The target is a bacterial nucleotidyltransferase domain-containing protein: MERLLVQKGGFPSEIRGDIEKIESILIRYGAAKVILYGSLARGDYRADSDIDVCYEGIPDENYFRTVAECLMETQRRVSILDFKSIKGYFKQRILREGKLLYELK

The starting antibody Fv, with VH and VL each numbered sequentially: VH: QVQLQESGPGLVKPSETLSLTCTVSGFSISTAEVHWVRQAPGKGLEWLGVILPGGFIVYNTPFTSRLTISVDTSKNQFSLKLSSVTAADTAVYYCARYYNRTLDHWGQGTLVTVSS VL: EIVLTQSPDFQSVTPKEKVTITCRASQSVYFNLHWYQQKPDQSPKLLIKHVDDLLSGIPSRFSGSGSGTDFTLTINSLEAEDAATYYCQQDINAPITFGQGTKLEIK

Folding the sequences together gives this model.
């Protein structure tokens, strides 16, 4: 299944800036993939919508420091999930609706 | 074998500073996450904070003005200081390792009583 | 901060009966929900991580379920050694928070 890279320029500048900060933090801690989900990925978001991302590749020992840094870099609510921990119907929803932000070549 | 052990004085006077150490073994202190949690007698668990590798510190909001968490890698020790204590700070204080995305090993805890 | 509310606060239970403890989060914690057992004068002991993943050495009578905001710890056939206080805990956000606890006693 091919994944499409999301053009971040399609979001308002405040939301885009917050997404870029979070993406940079995830990459620094070892993410091989970063996937946007939730209202931002669906396109039914509001100005105050949460940023919902999941990742692959960040080692478990870096998990809490990654979350803590993401929370400090934005006042917006953020959900940071390791994709390997996502289960059930929610996993299927992310696979269907998620938008790839980053993938290590 | 992973071990954590809290130590410090059992009695502290009001308005003074509570000072504890957590001595660890069986894992690398330079890459470890050790969190502090307390439990007032008969009450639930309250997260206090953590010092992360690299020296980055996160405190629970009510404690930001009074709490200092530090690490001494040469002694395999984490330290907690809580200033201006009151009776409300009487609790068992735990240190716990954060590993595999959980608090998986806890020390035995040390009771600190704040009393005149 | 995310508030975790457990129900019930206390339950007196007959051995071999099924016990259900609930945990409700004030906002979604997704799958970042864990369960601890604490016996008198002991440290908390991790039972279940990430909703439903039993730790090695934990009896299979313990199970967890749920997602998002509503979670359940189940003990399918209570044994005497299961008398303890049980806590849920989230780490989707800092600060890490715990439920207020559910104390189980044997009738």
């Amino acid at each position: 299944m091919e994944r499409l890279l999301v053009q971040k320029g399609g979001f308002p500048s405040e939301i885009r800036g917050d997404i870029e900060k979070i993406e940079s933090i995830l990459i620094r801690y070892g993410a091989a993939k970063v996937i946007l989900y939730g209202s931002l990925a669906r396109g039914d978001y509001r100005a105050d919508s949460d940023i919902d991302v999941c990742y692959e590749g960040i080692p478990d020992e870096n998990y809490f420091r990654t979350v803590a840094e993401c929370l400090m870099e934005t006042q917006r609510r953020v959900s940071i999930l390791d994709f390997k921990s996502i289960k059930g119907y929610f996993k299927q929803r992310i696979l269907r609706e998620g938008k790839l932000l980053y993938e290590l070549k | 074998q992973v071990q954590l052990q809290e130590s410090g004085p059992g009695l502290v006077k009001p308005s003074e500073t509570l000072s504890l150490t957590c001595t660890v073994s069986g894992f690398s202190i330079s890459t470890a996450e050790v969190h502090w949690v307390r439990q007032a007698p008969g009450k639930g668990l309250e997260w206090l904070g953590v010092i992360l590798p690299g020296g980055f510190i996160v405190y629970n909001t009510p404690f930001t003005s009074r709490l200092t968490i530090s690490v001494d890698t040469s002694k395999n020790q984490f330290s907690l200081k809580l200033s201006s204590v009151t009776a409300a700070d009487t609790a068992v204080y735990y240190c716990a390792r954060y590993y595999n995305r959980t608090l998986d090993h806890w020390g035995q805890g040390t009771l600190v009583t704040v009393s005149s | 901060e995310i508030v975790l509310t457990q129900s019930p606060d206390f339950q007196s239970v007959t051995p071999k009966e099924k016990v259900t403890i609930t945990c409700r989060a004030s906002q979604s914690v997704y799958f970042n929900l864990h369960w601890y057992q604490q016996k008198p004068d002991q440290s908390p002991k991790l039972l279940i991580k990430h909703v439903d993943d039993l730790l090695s050495g934990i009896p299979s009578r313990f199970s967890g379920s749920g997602s998002g905001t509503d979670f359940t710890l189940t003990i399918n056939s209570l044994e005497a050694e299961d008398a303890a206080t049980y806590y849920c805990q989230q780490d989707i956000n800092a600060p890490i928070t715990f439920g207020q606890g559910t104390k189980l006693e044997i009738k």

All structures and effects on binding described here come from computational prediction, and none has been measured in a laboratory.

The first mutant carries VH R101F, and its predicted hold on the target is much looser. In the starting design, VH Arg101 of CDR-H3 lies against target Asp60 and Tyr63 and hydrogen-bonds to Ser85. With phenylalanine, the antibody cannot be placed reliably on the target. The ring offers neither a hydrogen-bond donor nor a positive charge beside the aspartate, which may explain the loss. The starting design remains the template, the best design so far and the base for further edits.

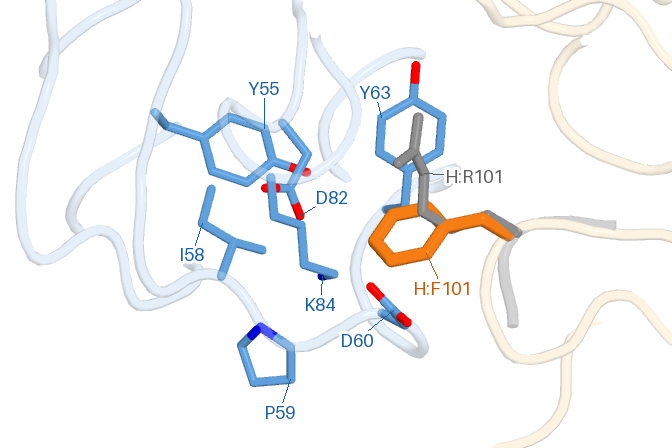
VH R101F is overlaid on the template's pose near target Asp60, Tyr63 and Asp82, with the old side chain gray, the new one orange and target residues blue. These views use one predicted model apiece and draw its polar contacts as dashes; the description keeps to bonds found in a majority of the models.

Binding under VH H35W is predicted to be impaired. VH His35 in CDR-H1 rests against Phe64, on a target helix, and tryptophan keeps that contact. The larger ring gains no new partner and probably fits the space less comfortably, so the template keeps histidine.

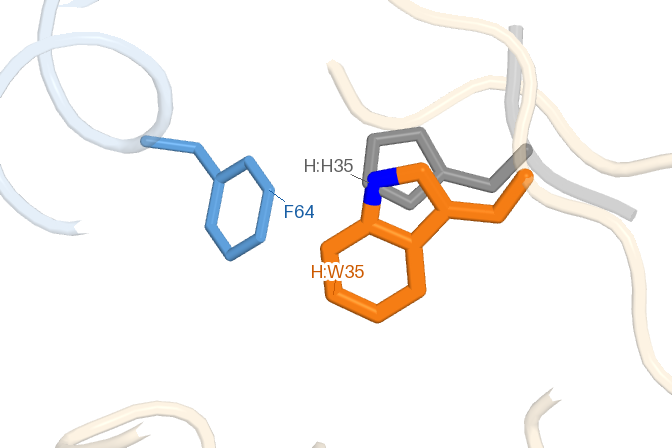
VH H35W is shown beside target Phe64.

Checked in silico, VH V50L/VL D91E looks like a major downgrade. In the template, VH Val50 of CDR-H2 meets target Phe64, while VL Asp91 of CDR-L3 grazes target Tyr63. The mutant yields no dependable binding arrangement. Both edits lengthen a side chain while preserving its chemistry, so crowding is plausible, but neither can be blamed alone. Both are dropped.

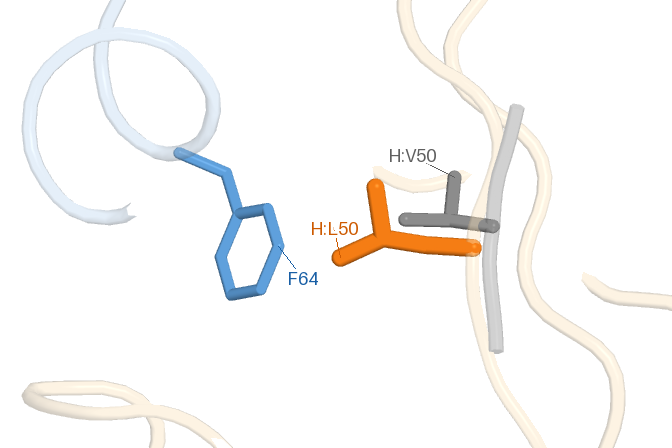
VH V50L is overlaid on the template's pose beside target Phe64.

With the change VH E33Q/L52F, the modelled hold is much tighter. In CDR-H1, VH Glu33 gives up a salt bridge to target Arg65, and the glutamine only brushes target Glu61 and Phe64. In CDR-H2, VH Leu52 touches only target Arg65, whereas phenylalanine spreads across Phe64, Arg65 and Ala68. Target Phe64 also gains contact with VL Asp91 and loses it with VH Trp47 and Val50. A flat ring covering the helix may be worth more than the salt bridge, although this mutant cannot separate the two edits. It becomes the template.

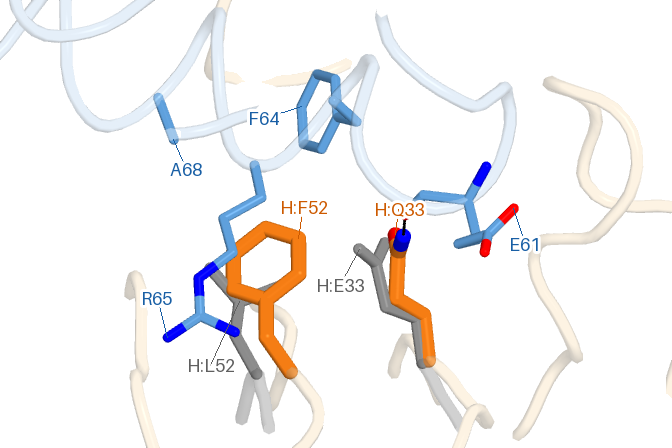
VH E33Q/L52F is shown with target Glu61, Phe64, Arg65 and Ala68.

Predicted binding under VL F31T is severely impaired. VL Phe31 in CDR-L1 nestles against target Ile86, Lys87 and Phe90, while threonine makes no lasting contact. A short, polar side chain apparently cannot cover this patch, where even lysine offers a nonpolar stem. The template keeps phenylalanine.

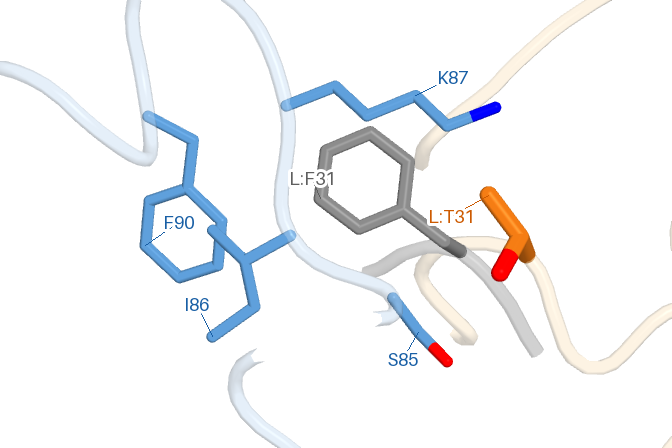
VL F31T is shown with target Ser85, Ile86, Lys87 and Phe90.

In silico, VH Q33H/VL I96F looks like a steep step down. VH Gln33 lightly touches target Glu61 and Phe64, and VL Ile96 in CDR-L3 sits against the same Phe64. With both replaced, no convincing complex emerges. Two new rings may overfill the space around that target side chain, though either edit could be responsible. Neither is kept.

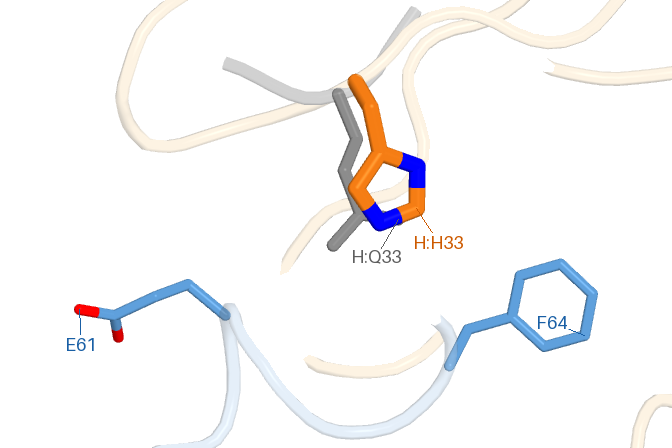
VH Q33H is shown with target Glu61 and Phe64.

The change VH R101N leaves the predicted grip far looser. Arginine reaches target Asp60, Tyr63 and Ser85, but the asparagine mutant has no well-defined placement. Asparagine can form hydrogen bonds, yet it is short and neutral. Taken with the phenylalanine result, this suggests that neither polarity nor bulk can replace arginine's combination of reach and charge. Arginine stays.

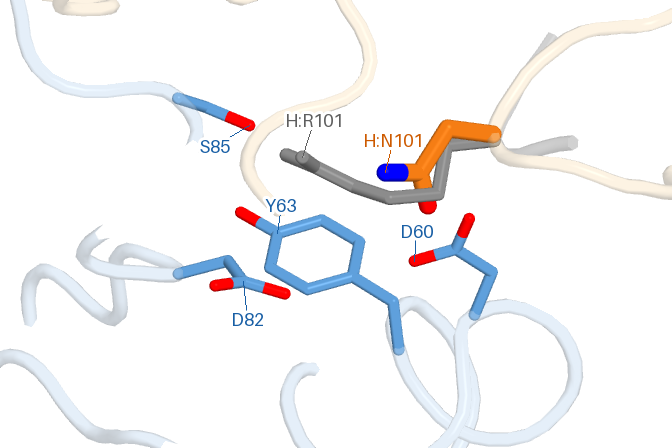
VH R101N is overlaid on the template's pose near target Asp60, Tyr63, Asp82 and Ser85.

Binding under VH I57T is predicted to improve. Neither isoleucine nor threonine at this CDR-H2 position makes a persistent contact with the target, although framework residue VH Trp47 regains its contact with target Phe64. The smaller, more polar side chain may help the loop settle, but the contacts do not establish a cause. This mutant becomes the template, carrying VH E33Q/L52F/I57T.

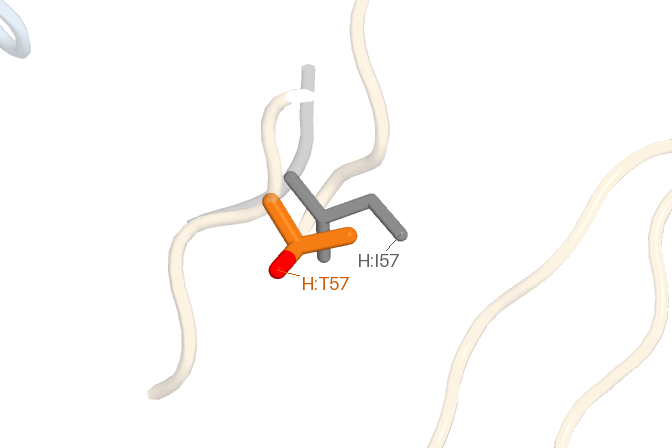
VH I57T is shown with no target residue close enough to draw.

When modelled, VL F31D looks like a large downgrade. The template's ring lies against target Ile86, Lys87 and Phe90, whereas the aspartate mutant cannot be positioned with confidence. A negative charge might seem a good match for the lysine, but this result and the threonine one both point to a need for nonpolar coverage. The edit is discarded.

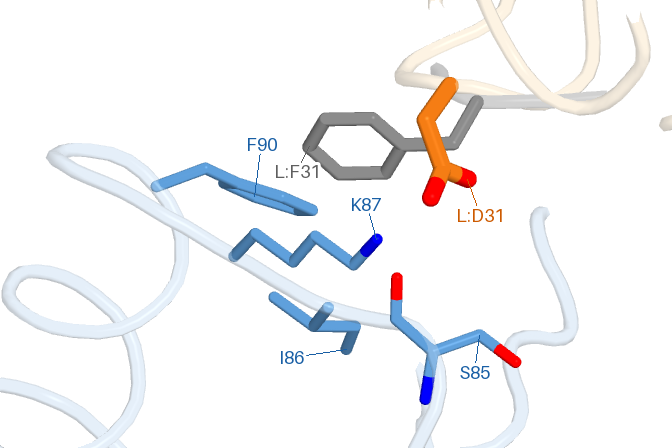
VL F31D is shown with target Ser85, Ile86, Lys87 and Phe90.

After the change VH F52W, the computed hold is much looser. Tryptophan contacts target Phe64 and Arg65, just as phenylalanine does in the current template, but neighbouring VH Pro53 loses a backbone hydrogen bond to target Arg65. The bulkier ring may nudge the loop out of position, so an edit's neighbours deserve inspection too. The template is unchanged.

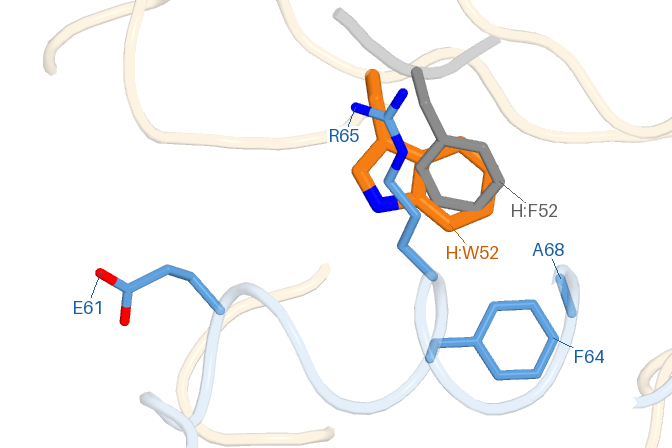
VH F52W is shown with target Glu61, Phe64, Arg65 and Ala68.

Binding under VL I92L is predicted to be preserved. VL Ile92 in CDR-L3 skims target Tyr63, Val67, Ile80 and Leu81. Leucine does likewise and also grazes target Ser79, while VL Tyr30 gains a hydrogen bond to target Tyr37. Such a loosely engaged position seems to accept either isomer. With no clear gain, the template keeps isoleucine.

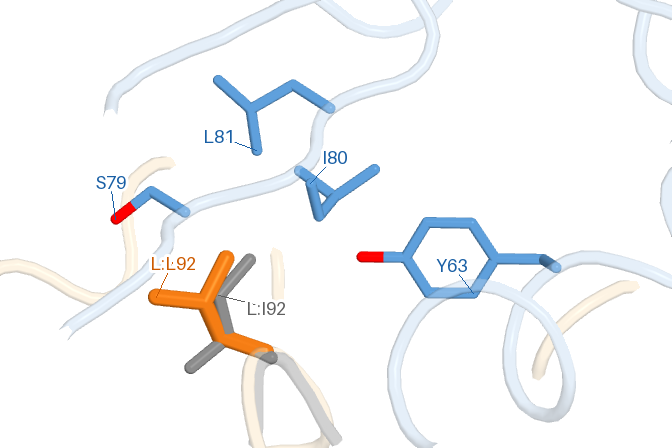
VL I92L is shown with target Tyr63, Ser79, Ile80 and Leu81.

Checked computationally, VH T31F looks like a wash. VH Thr31 in CDR-H1 has only glancing contact with target Glu61, and the same is true of phenylalanine. The ring apparently finds no nonpolar surface to cover here, and it is not carried forward.

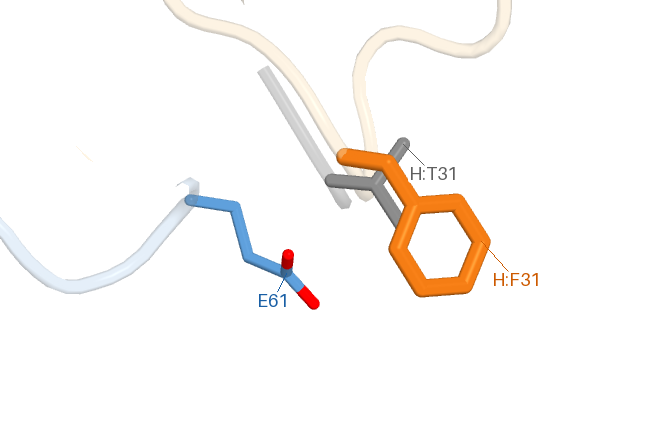
VH T31F is shown beside target Glu61.

The change VH F52L makes the predicted hold far looser. Restoring the original leucine keeps the contact with target Arg65 but loses the one with Phe64. Because VH Gln33 and Thr57 remain, this reversal isolates VH Phe52 and shows that it matters in this template, where it stays. Leucine seems too small and tryptophan too large.

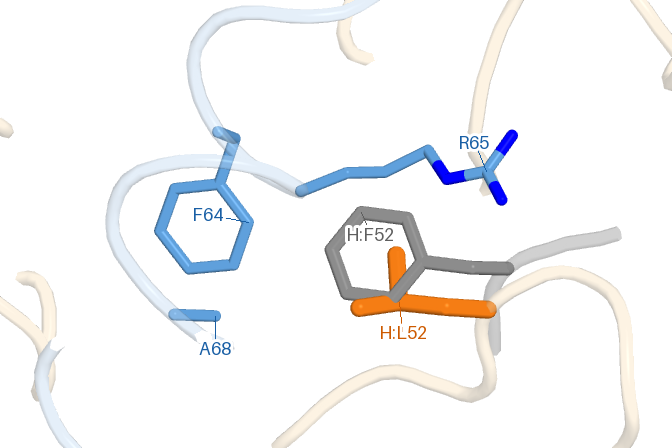
VH F52L is shown with target Phe64, Arg65 and Ala68.

Under VH H35G, binding is expected to be badly impaired. Glycine removes the side chain that meets target Phe64, and the prediction no longer settles on a trustworthy complex. A cavity or a more flexible backbone could be the cause. Since tryptophan also loses ground, histidine's intermediate size appears to suit the site, and it is retained.

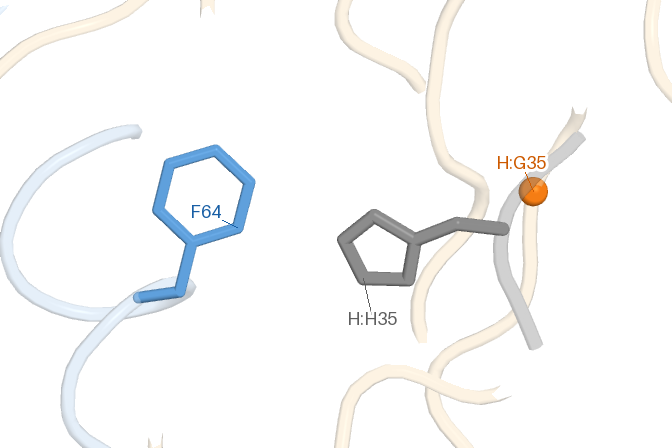
VH H35G is shown beside target Phe64.

In silico, VH F56I/N100V looks like a severe downgrade. VH Phe56 in CDR-H2 stretches along target Arg65, Ala68, Glu69 and Met72, while VH Asn100 in CDR-H3 just reaches target Asp60. The mutant's placement is too uncertain to read new contacts from. Losing the ring's broad coverage of the helix is a plausible cause, but valine could also disturb CDR-H3 beside VH Arg101. Both edits are left behind.

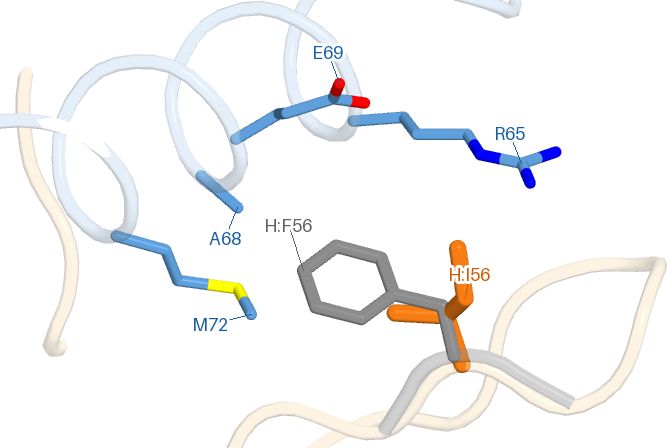
VH F56I is shown with target Arg65, Ala68, Glu69 and Met72.

With VH T31R/VL N93L, the modelled hold is looser. Arginine turns the faint contact of VH Thr31 with target Glu61 into a salt bridge, and leucine leans on target Leu71 just as VL Asn93 does in CDR-L3. VH Trp47 loses touch with target Phe64. These contacts do not clearly explain the decline or assign it to one edit, but they show that a new salt bridge does not guarantee a better design. The template stands.

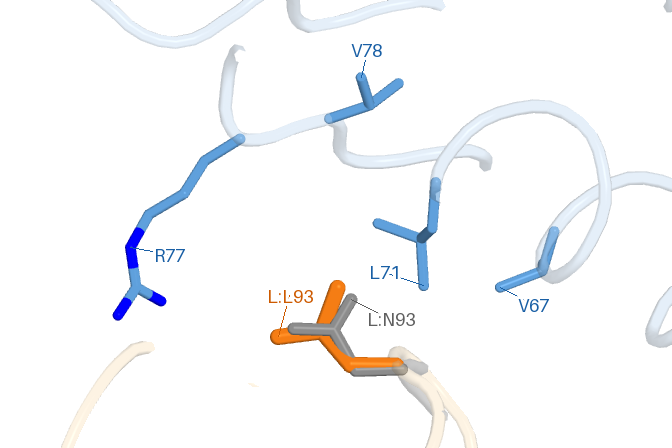
VL N93L is shown with target Val67, Leu71, Arg77 and Val78.

Predicted binding under VH T31S is about the same. Serine gives up threonine's slight contact with target Glu61, and VH Trp47 again parts from target Phe64. Neither contact seems decisive, which also cautions against crediting VH Trp47 for the gain from VH I57T. The template keeps threonine.

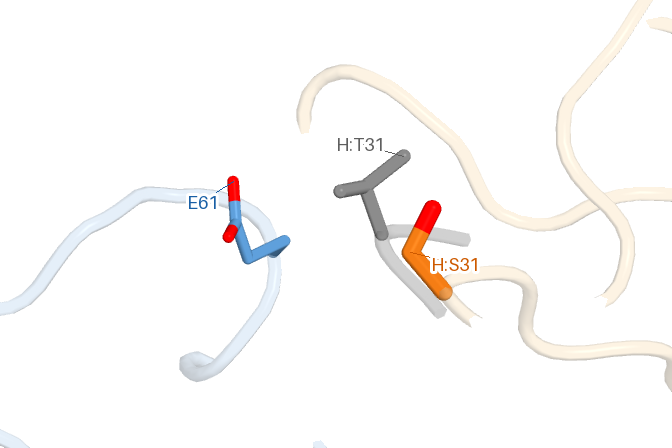
VH T31S is shown beside target Glu61.

The best design overall carries VH E33Q/L52F/I57T with an unchanged VL. It is predicted to bind far better than the starting antibody, and its interface is modelled with confidence.

Its sequence is: VH: QVQLQESGPGLVKPSETLSLTCTVSGFSISTAQVHWVRQAPGKGLEWLGVIFPGGFTVYNTPFTSRLTISVDTSKNQFSLKLSSVTAADTAVYYCARYYNRTLDHWGQGTLVTVSS VL: EIVLTQSPDFQSVTPKEKVTITCRASQSVYFNLHWYQQKPDQSPKLLIKHVDDLLSGIPSRFSGSGSGTDFTLTINSLEAEDAATYYCQQDINAPITFGQGTKLEIK

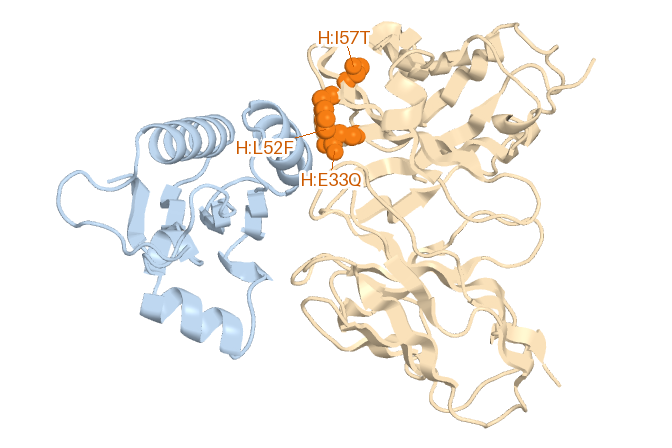
The whole final complex is shown with the target pale blue, the binder pale orange and the side chains of VH E33Q/L52F/I57T as orange spheres.

The predictions favor a binder that closely surrounds target Phe64 and covers the helix beyond it. VH His35, Trp47, Phe52 and Tyr98 gather around that ring with VL Asp91 and Ile96. Size appears critical here: phenylalanine is the best residue tried at VH 52, and histidine at VH 35. Along the helix, VH Gln33 hydrogen-bonds to the backbone of target Glu61, the backbone of VH Pro53 bonds to target Arg65, and the ring of VH Phe56 extends the coverage to target Met72.

Elsewhere, the predictions favor a long, positive arginine at VH 101 for target Asp60, Tyr63 and Ser85, and a large nonpolar ring at VL 31 for target Ile86, Lys87 and Phe90. VL Tyr30 covers target Tyr37, Ser79, Leu81 and Phe90, while VL Gln27, Asn32 and Asp52 make polar links to target Arg77, Tyr63 and Lys87, respectively, though no mutant tests these positions. Threonine is preferred to isoleucine at VH 57 despite having no steady contact, and the single edits at VH 31 and VL 92 make little difference. The predictions argue against adding further bulk or opening gaps around target Phe64, replacing VH Arg101, and trading VL Phe31 for a small polar or charged residue.